A binder at this site had to solve two chemical problems at once: covering aromatic and aliphatic side chains on a set of strands and a helix, and satisfying a neighbouring loop that offered serines, an aspartate and backbone hydrogen-bonding groups. The target was the UPF0225 protein SAMN05660443_0584 from Gammaproteobacteria, and the binder was a 123-residue nanobody. All structures and outcomes here were computed predictions, untested by experiment.

Target sequence: MVTQPNHFCPCSSNKDYGLCCQPLHEGEAARTPEQLMRSRYTAYVLQLSDYLLATWHPDTRPEQLDLSSSPDWQGLDIVSYSQQGTQGRVHFKAWYQGGKGPECIEEESRFIKQKGRWYYLNGLIR

Starting nanobody: QVQLVETGGGLVQPGGSLRLSCTASGFPFRLFYMNWVRQAPGKGLEWLSRIKNDGSDTKYADSVKGRFTISRDNAKNTLYLQMNSLQPDDTAVYFCARNAGPFVPSDDDLASWGQGTQVTVSS

The two are predicted to dock like this:
């Protein structure tokens, strides 16, 4: 009477992690900017800083990320997304527990595809 | 819209103290490293201090170490700089500044700045 079910992916896709973001964390290239964004959000939750830096475009990549004081992430809402050729945009809200209840970081992120792989460029934080 | 508003500057005699405040709005303050920077008349910008997003780690430039203390209150979205033993060469406009992105500790490319507050130390 014991199963260890796969846990749902933190990115709020309602899929098991192993069938959602884990393959990307293990090296598979994202097929779309939205898929990359979901995998990057999940990397923040799981504190995979090397993955975040590797999928960040070199022109905009910070030298380091320090995730040791990350908030309690509570989910991801993808508001909208688009792709035109090698350029993509994703508008999202990432929820976390703030001091007075749920708060979110809201960003319009830009992505570029180079040599078969999507990279995060930058975003406008609201 | 991102806003950083510095207050607490003024005229002080050598050896005196001031406490600067920076009130932040328009972004999730508690997710960002924050900094104090100053610009003396006719000089370039000088980075002074950095504080981790949860307040647990701080770094100081040698020029102010031991005299200045950075702190933050995430419940009030406010950054502070306590300045003791002020000398005439501390005269400058003081700015608070946000790091480029959440969880980014590097101060190589500070992304947002306040209008600044004037500190004048004169005998």
């Amino acid at each position: 009477m014991v199963t260890q079910p796969n846990h749902f992916c933190p990115c709020s896709s309602n899929k098991d992690y192993g069938l959602c973001c884990q393959p990307l964390h293990e090296g598979e290239a994202a097929r779309t900017p939205e898929q990359l964004m979901r995998s990057r959000y999940t990397a923040y939750v799981l504190q995979l800083s090397d993955y975040l830096l590797a999928t960040w475009h070199p022109d905009t990549r910070p030298e380091q990320l320090d995730l040791s004081s990350s908030p309690d992430w509570q989910g991801l809402d993808i508001v909208s997304y688009s792709q035109q050729g090698t350029q993509g945009r994703v508008h999202f809200k990432a929820w976390y527990q703030g001091g007075k209840g749920p708060e979110c970081i809201e960003e319009e992120s830009r992505f570029i595809k180079q040599k078969g792989r999507w990279y995060y460029l930058n975003g406008l934080i609201r | 819209q991102v806003q950083l508003v510095e207050t607490g500057g003024g005229l002080v005699q050598p050896g005196g103290s001031l406490r600067l405040s920076c009130t932040a709005s328009g972004f999730p303050f508690r997710l960002f490293y924050m900094n104090w920077v100053r610009q003396a008349p006719g000089k370039g910008l000088e980075w002074l201090s950095r504080i981790k997003n949860d307040g647990s780690d701080t770094k100081y430039a040698d020029s102010v170490k031991g005299r200045f203390t950075i702190s933050r209150d995430n419940a009030k979205n406010t950054l502070y700089l306590q300045m003791n033993s002020l000398q005439p060469d501390d005269t400058a406009v003081y700015f608070c500044a946000r790091n480029a992105g959440p969880f980014v500790p590097s101060d190589d490319d500070l992304a947002s700045w306040g209008q600044g507050t004037q500190v004048t130390v004169s005998s």

Residues were numbered sequentially along each chain, with no antibody scheme. In the starting model, the binder's CDR1 lay against target P71, Y96, I105 and I125, while CDR2 made polar contacts with target D66, S68 and S69. In CDR3, F103 nestled among target Y44, L67, S70, P71 and W73, and its backbone hydrogen-bonded to that of D66. Each variant was made from, and compared with, the best design so far, called the parent sequence.

With Y to F at position 33, the binder was predicted to bind more tightly. This CDR1 tyrosine had hydrogen-bonded to target D66, whereas phenylalanine simply rested against it. Nearby, a hydrogen bond to target S69 passed from binder N53 to D54. The hydroxyl was perhaps dispensable because binder K52 already paired with the aspartate. The substitution was kept.

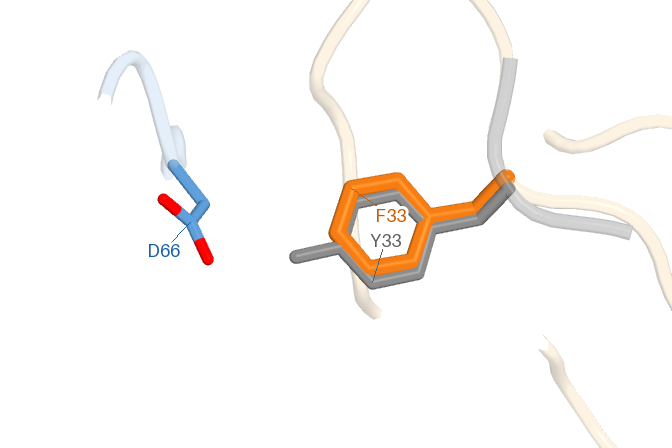
Y to F at position 33 beside target D66, with the old side chain gray, the new one orange and target residues blue. In every panel, a dashed line is a polar contact in that particular model; only those that persist from model to model count as bonds in the text.

With L to I at position 31 and F to Y at position 103 in place, modelled binding was far worse. Binder L31 had touched target P71 and Y96, and F103 had occupied its pocket, but the variant could not be placed reliably. A buried hydroxyl or an awkward branch near the backbone might have been responsible. Neither was kept.

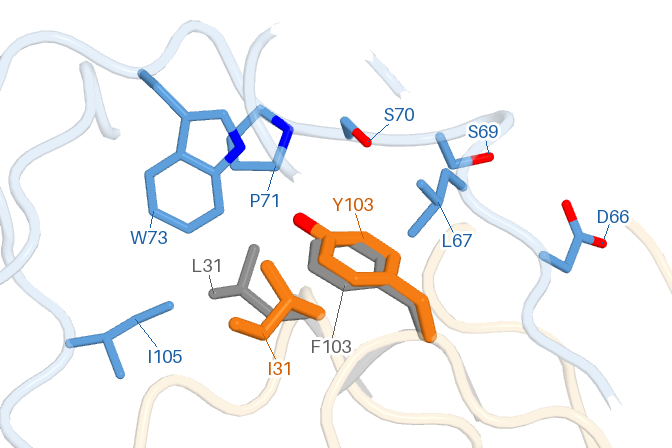
F to Y at position 103 and L to I at position 31, with target residues including L67, P71, W73 and I105.

After R to K at position 30, predicted affinity was about the same. In CDR1, arginine had leaned on target Y96 and G98; lysine kept the Y96 contact and formed a salt bridge with target E103. Exposed ion pairs often barely repay the cost of shedding water, which may explain the result. The parent sequence retained arginine.

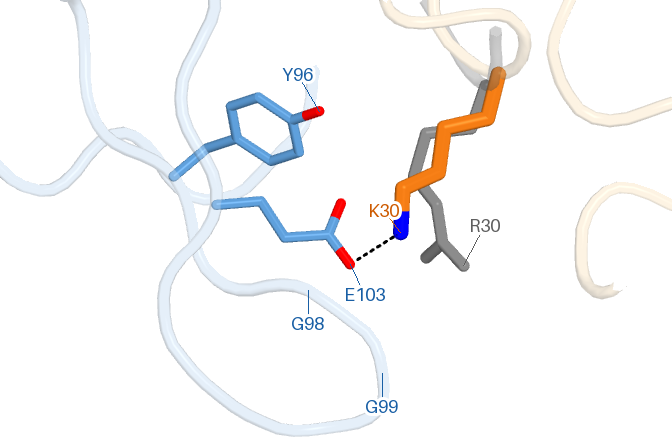
R to K at position 30, with target Y96, G98, G99 and E103.

For P to T at position 28 with F to G at position 103, the prediction was greatly weakened binding. Binder P28 had covered target Y96 and I105, and glycine left no side chain for the pocket around target Y44. No dependable binding arrangement emerged, plausibly because both loops lost packing and gained flexibility. The pair was discarded.

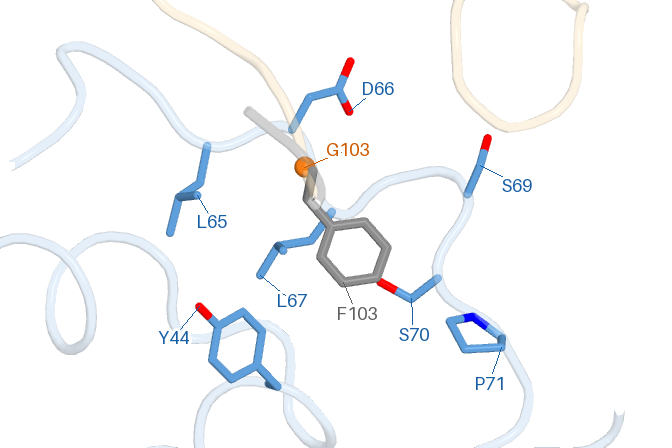
F to G at position 103, overlaid on the parent's pose, with target residues including Y44, L67, S70 and P71.

The variant with F to N at position 103 was expected to bind far more weakly and was also dropped. Again the complex was too uncertain to interpret, but here a single substitution sufficed. A small polar amide presumably could not replace a phenyl ring against target Y44, L67, P71 and W73.

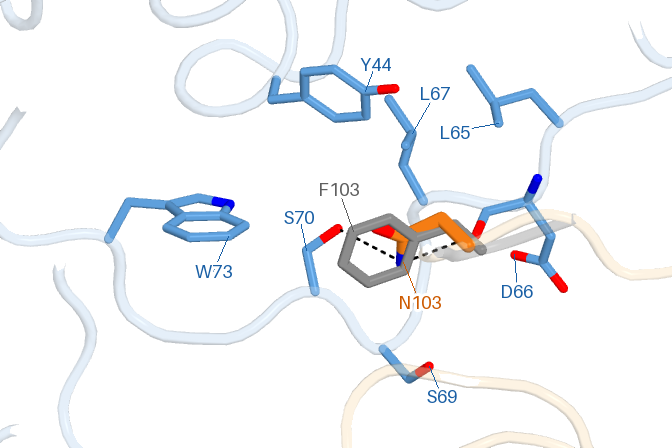
F to N at position 103, with target residues including Y44, L67, S70 and W73.

With F to N at position 33 and F to W at position 103, the binder was predicted to bind far less tightly, so the parent sequence stood. The phenyl rings against target D66 and in the Y44 pocket were both replaced, and no trustworthy placement remained. Tryptophan may have been too large, although its effect could not be separated from that of asparagine.

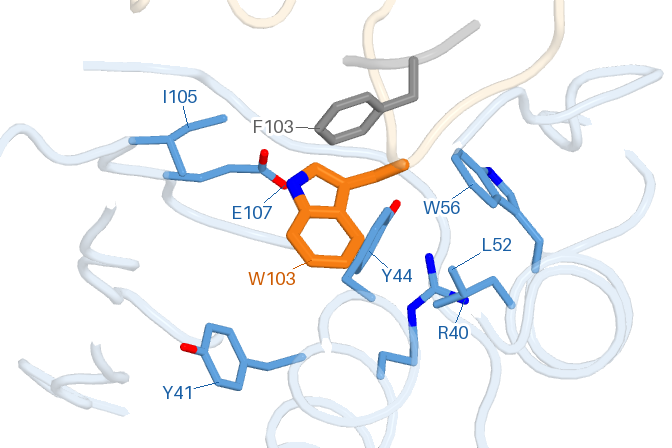
F to W at position 103, overlaid on the parent's pose, with target residues including Y41, Y44, W56 and I105.

With G to E at position 101 in place, modelled binding was better. This CDR3 glycine had made no lasting contact, whereas glutamate reached target W56 and Y120 and hydrogen-bonded to the latter. These gains apparently outweighed the nearby negative charge of target E107 and the loss of binder R30's contact with target G98. The substitution joined the parent sequence.

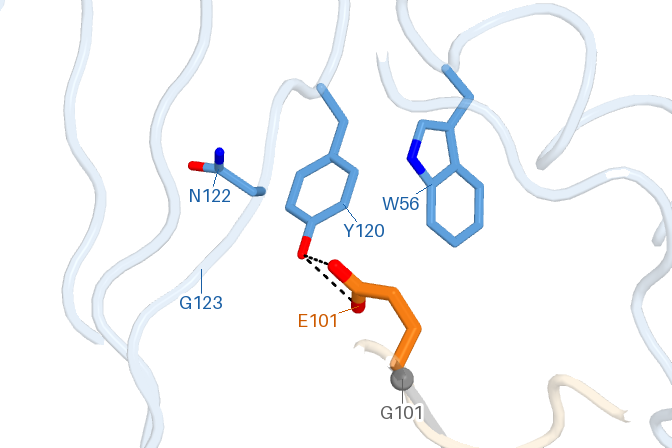
G to E at position 101, with target W56, Y120, N122 and G123.

After R to F at position 30, D to Q at position 54 and E to L at position 101, predicted affinity was far lower. Binder F30 touched target P71 as well as Y96, but Q54 in CDR2 lost the hydrogen bond to target S69. Binder L101 met target W56 and P62, giving up Y120 and its hydrogen bond. Binder L31 also shifted from target Y96 to W73, and binder P102 reached target I125. The new nonpolar contacts seemingly could not repay the polar losses, though no single substitution could be blamed. None was kept.

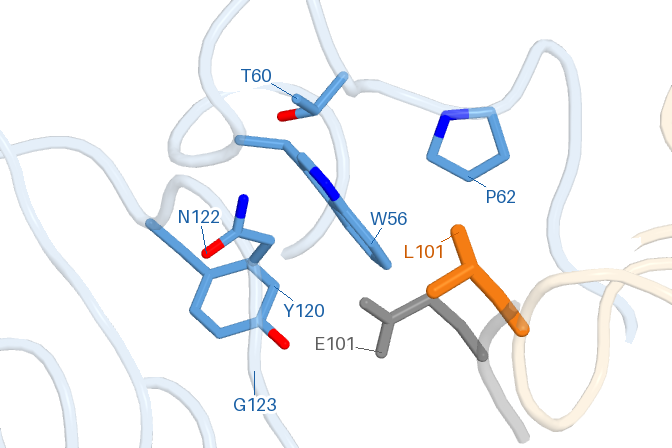
E to L at position 101, with target residues including W56, P62 and Y120.

For F to A at position 32 with P to M at position 102, the prediction was much weaker binding, with no reliable geometry for the complex. Binder F32 had covered target I125, while P102 had only grazed target L65 and I105. Losing the aromatic cover, or proline's restraint on CDR3, could have caused this. The pair was set aside.

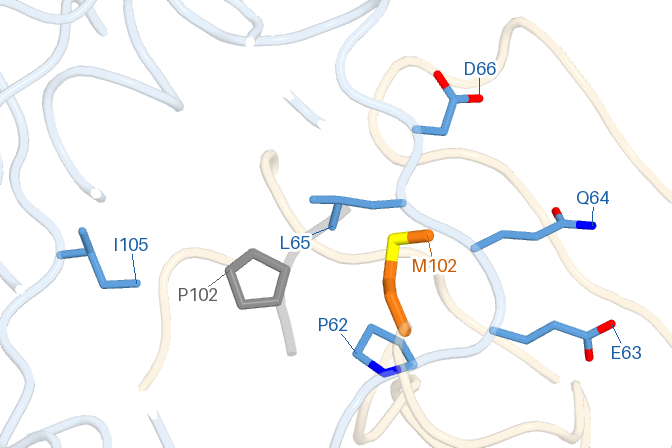
P to M at position 102, overlaid on the parent's pose, with target residues including P62, L65 and I105.

The variant with P to I at position 28 was expected to bind far more weakly and was not retained. Isoleucine still contacted target Y96 and I105, but binder L31 lost its contact with Y96. Binder E101 also moved clear of target E107. These modest changes hardly explained so large a loss; proline may have been holding CDR1 in shape.

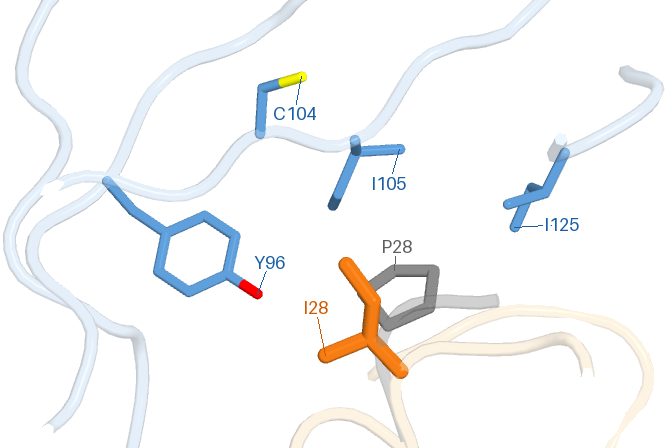
P to I at position 28, with target Y96, C104, I105 and I125.

With D to S at position 57 and A to G at position 111, the binder was predicted to bind more tightly. Neither position, in CDR2 and CDR3 respectively, consistently touched the target before or after, so contacts offered no explanation. Both substitutions were carried forward.

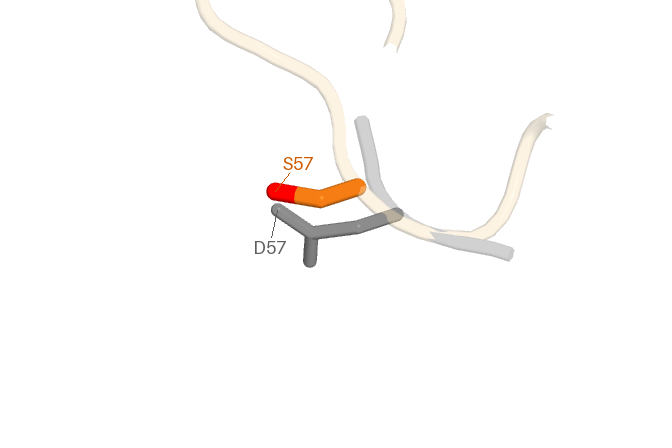
D to S at position 57, with no target residue near enough to be drawn.

With N to P at position 99, P to V at position 105 and L to F at position 110 in place, modelled binding was better. Binder P105 had rested against target Q64; valine did too, and added a backbone-to-backbone hydrogen bond. Unlike proline, valine has a backbone NH to donate. Binder P102 also settled against target I105. Positions 99 and 110 made no persistent contact but may have shaped CDR3, so credit belonged to the group. All three entered the parent sequence.

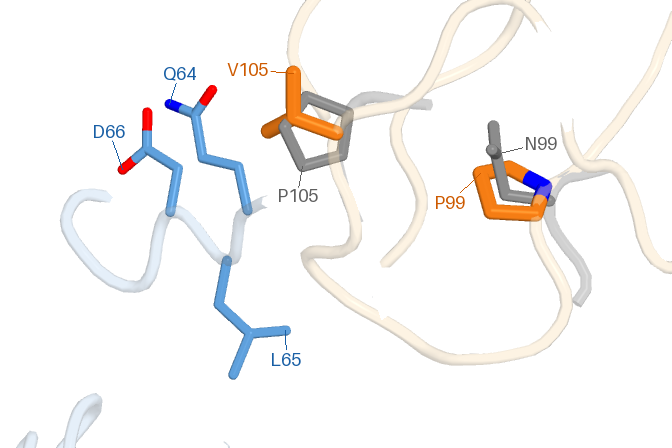
P to V at position 105 and N to P at position 99, with target Q64, L65 and D66.

After L to Y at position 31, predicted affinity was far lower. Tyrosine preserved leucine's contacts with target P71 and Y96, but binder P28 lost target Y96 and binder P102 lost target I105. The larger ring probably displaced its neighbours, and leucine stayed.

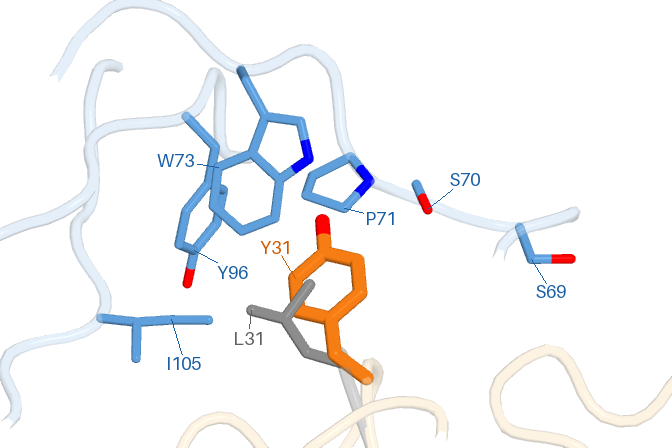
L to Y at position 31, with target residues including P71, W73, Y96 and I105.

For R to L at position 30 with F to H at both positions 33 and 103, the prediction was weakened binding. Position 30 remained marginal to the interface, binder H33 added a hydrogen bond to the backbone of target D66, and binder L31 gained target W73. Binder H103 kept the backbone bond and the packing with target Y44, L67 and S70, but lost P71 and W73. The smaller, more polar ring may have filled the pocket incompletely. The parent sequence was unchanged.

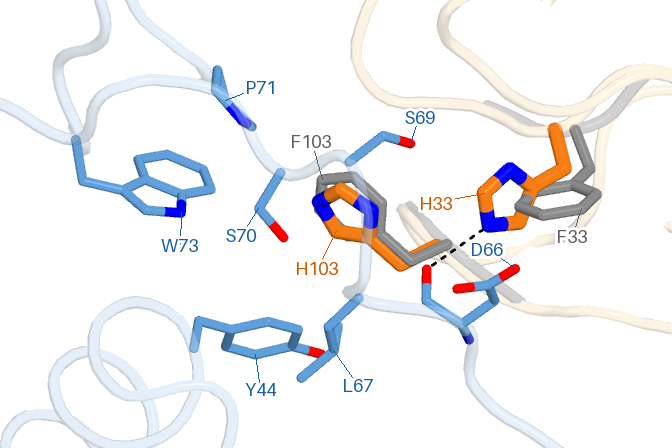
F to H at positions 103 and 33, with target residues including Y44, D66, P71 and W73.

The variant with R to S at position 30 and G to A at position 111 was expected to bind about as well as the parent sequence and was not adopted. Arginine had by then only skimmed target Y96, G98, G99 and E103; serine brushed Y96 alone, and position 111 still lacked a steady partner. Unless their effects cancelled, neither substitution mattered much.

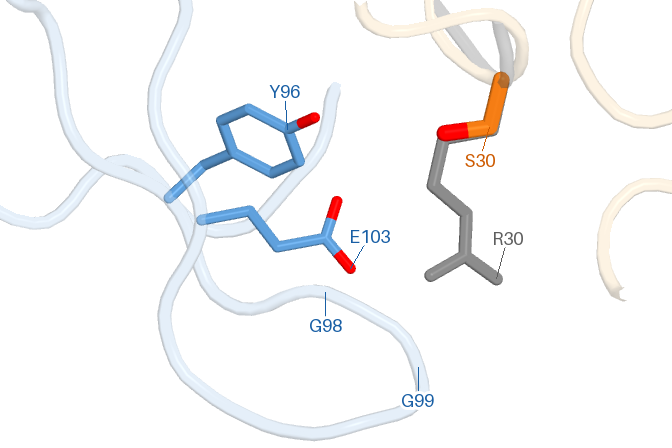
R to S at position 30, with target Y96, G98, G99 and E103.

The best design overall carried F33, S57, P99, E101, V105, F110 and G111. It was predicted to bind far better than the starting nanobody, with a confidently modelled interface.

Final nanobody: QVQLVETGGGLVQPGGSLRLSCTASGFPFRLFFMNWVRQAPGKGLEWLSRIKNDGSSTKYADSVKGRFTISRDNAKNTLYLQMNSLQPDDTAVYFCARPAEPFVVSDDDFGSWGQGTQVTVSS

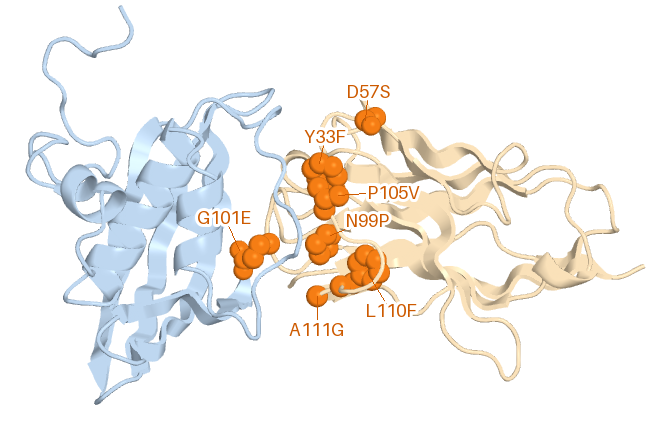
The whole final complex, with the target pale blue, the binder pale orange and side chains that differ from the start as orange spheres.

The predictions favored a binder anchored by phenylalanine at position 103, with its ring in the pocket around target Y44 and W73. Around that anchor, they favored glutamate at 101 to hydrogen-bond with target Y120, and valine at 105, in the company of binder P99 and F110, to pair with the backbone of target Q64. In CDR1, the preferred surface was nonpolar and closely fitted, with proline at 28, leucine at 31 and phenylalanine at 32 and 33. Binder K52, N53 and D54 supplied polar partners for target D66, S68 and S69, although the first two were never varied, while position 30 appeared to tolerate lysine or serine. The predictions argued against replacing the anchor or proline 28, enlarging residue 31 and, less certainly, trading hydrogen bonds for extra hydrophobic contact.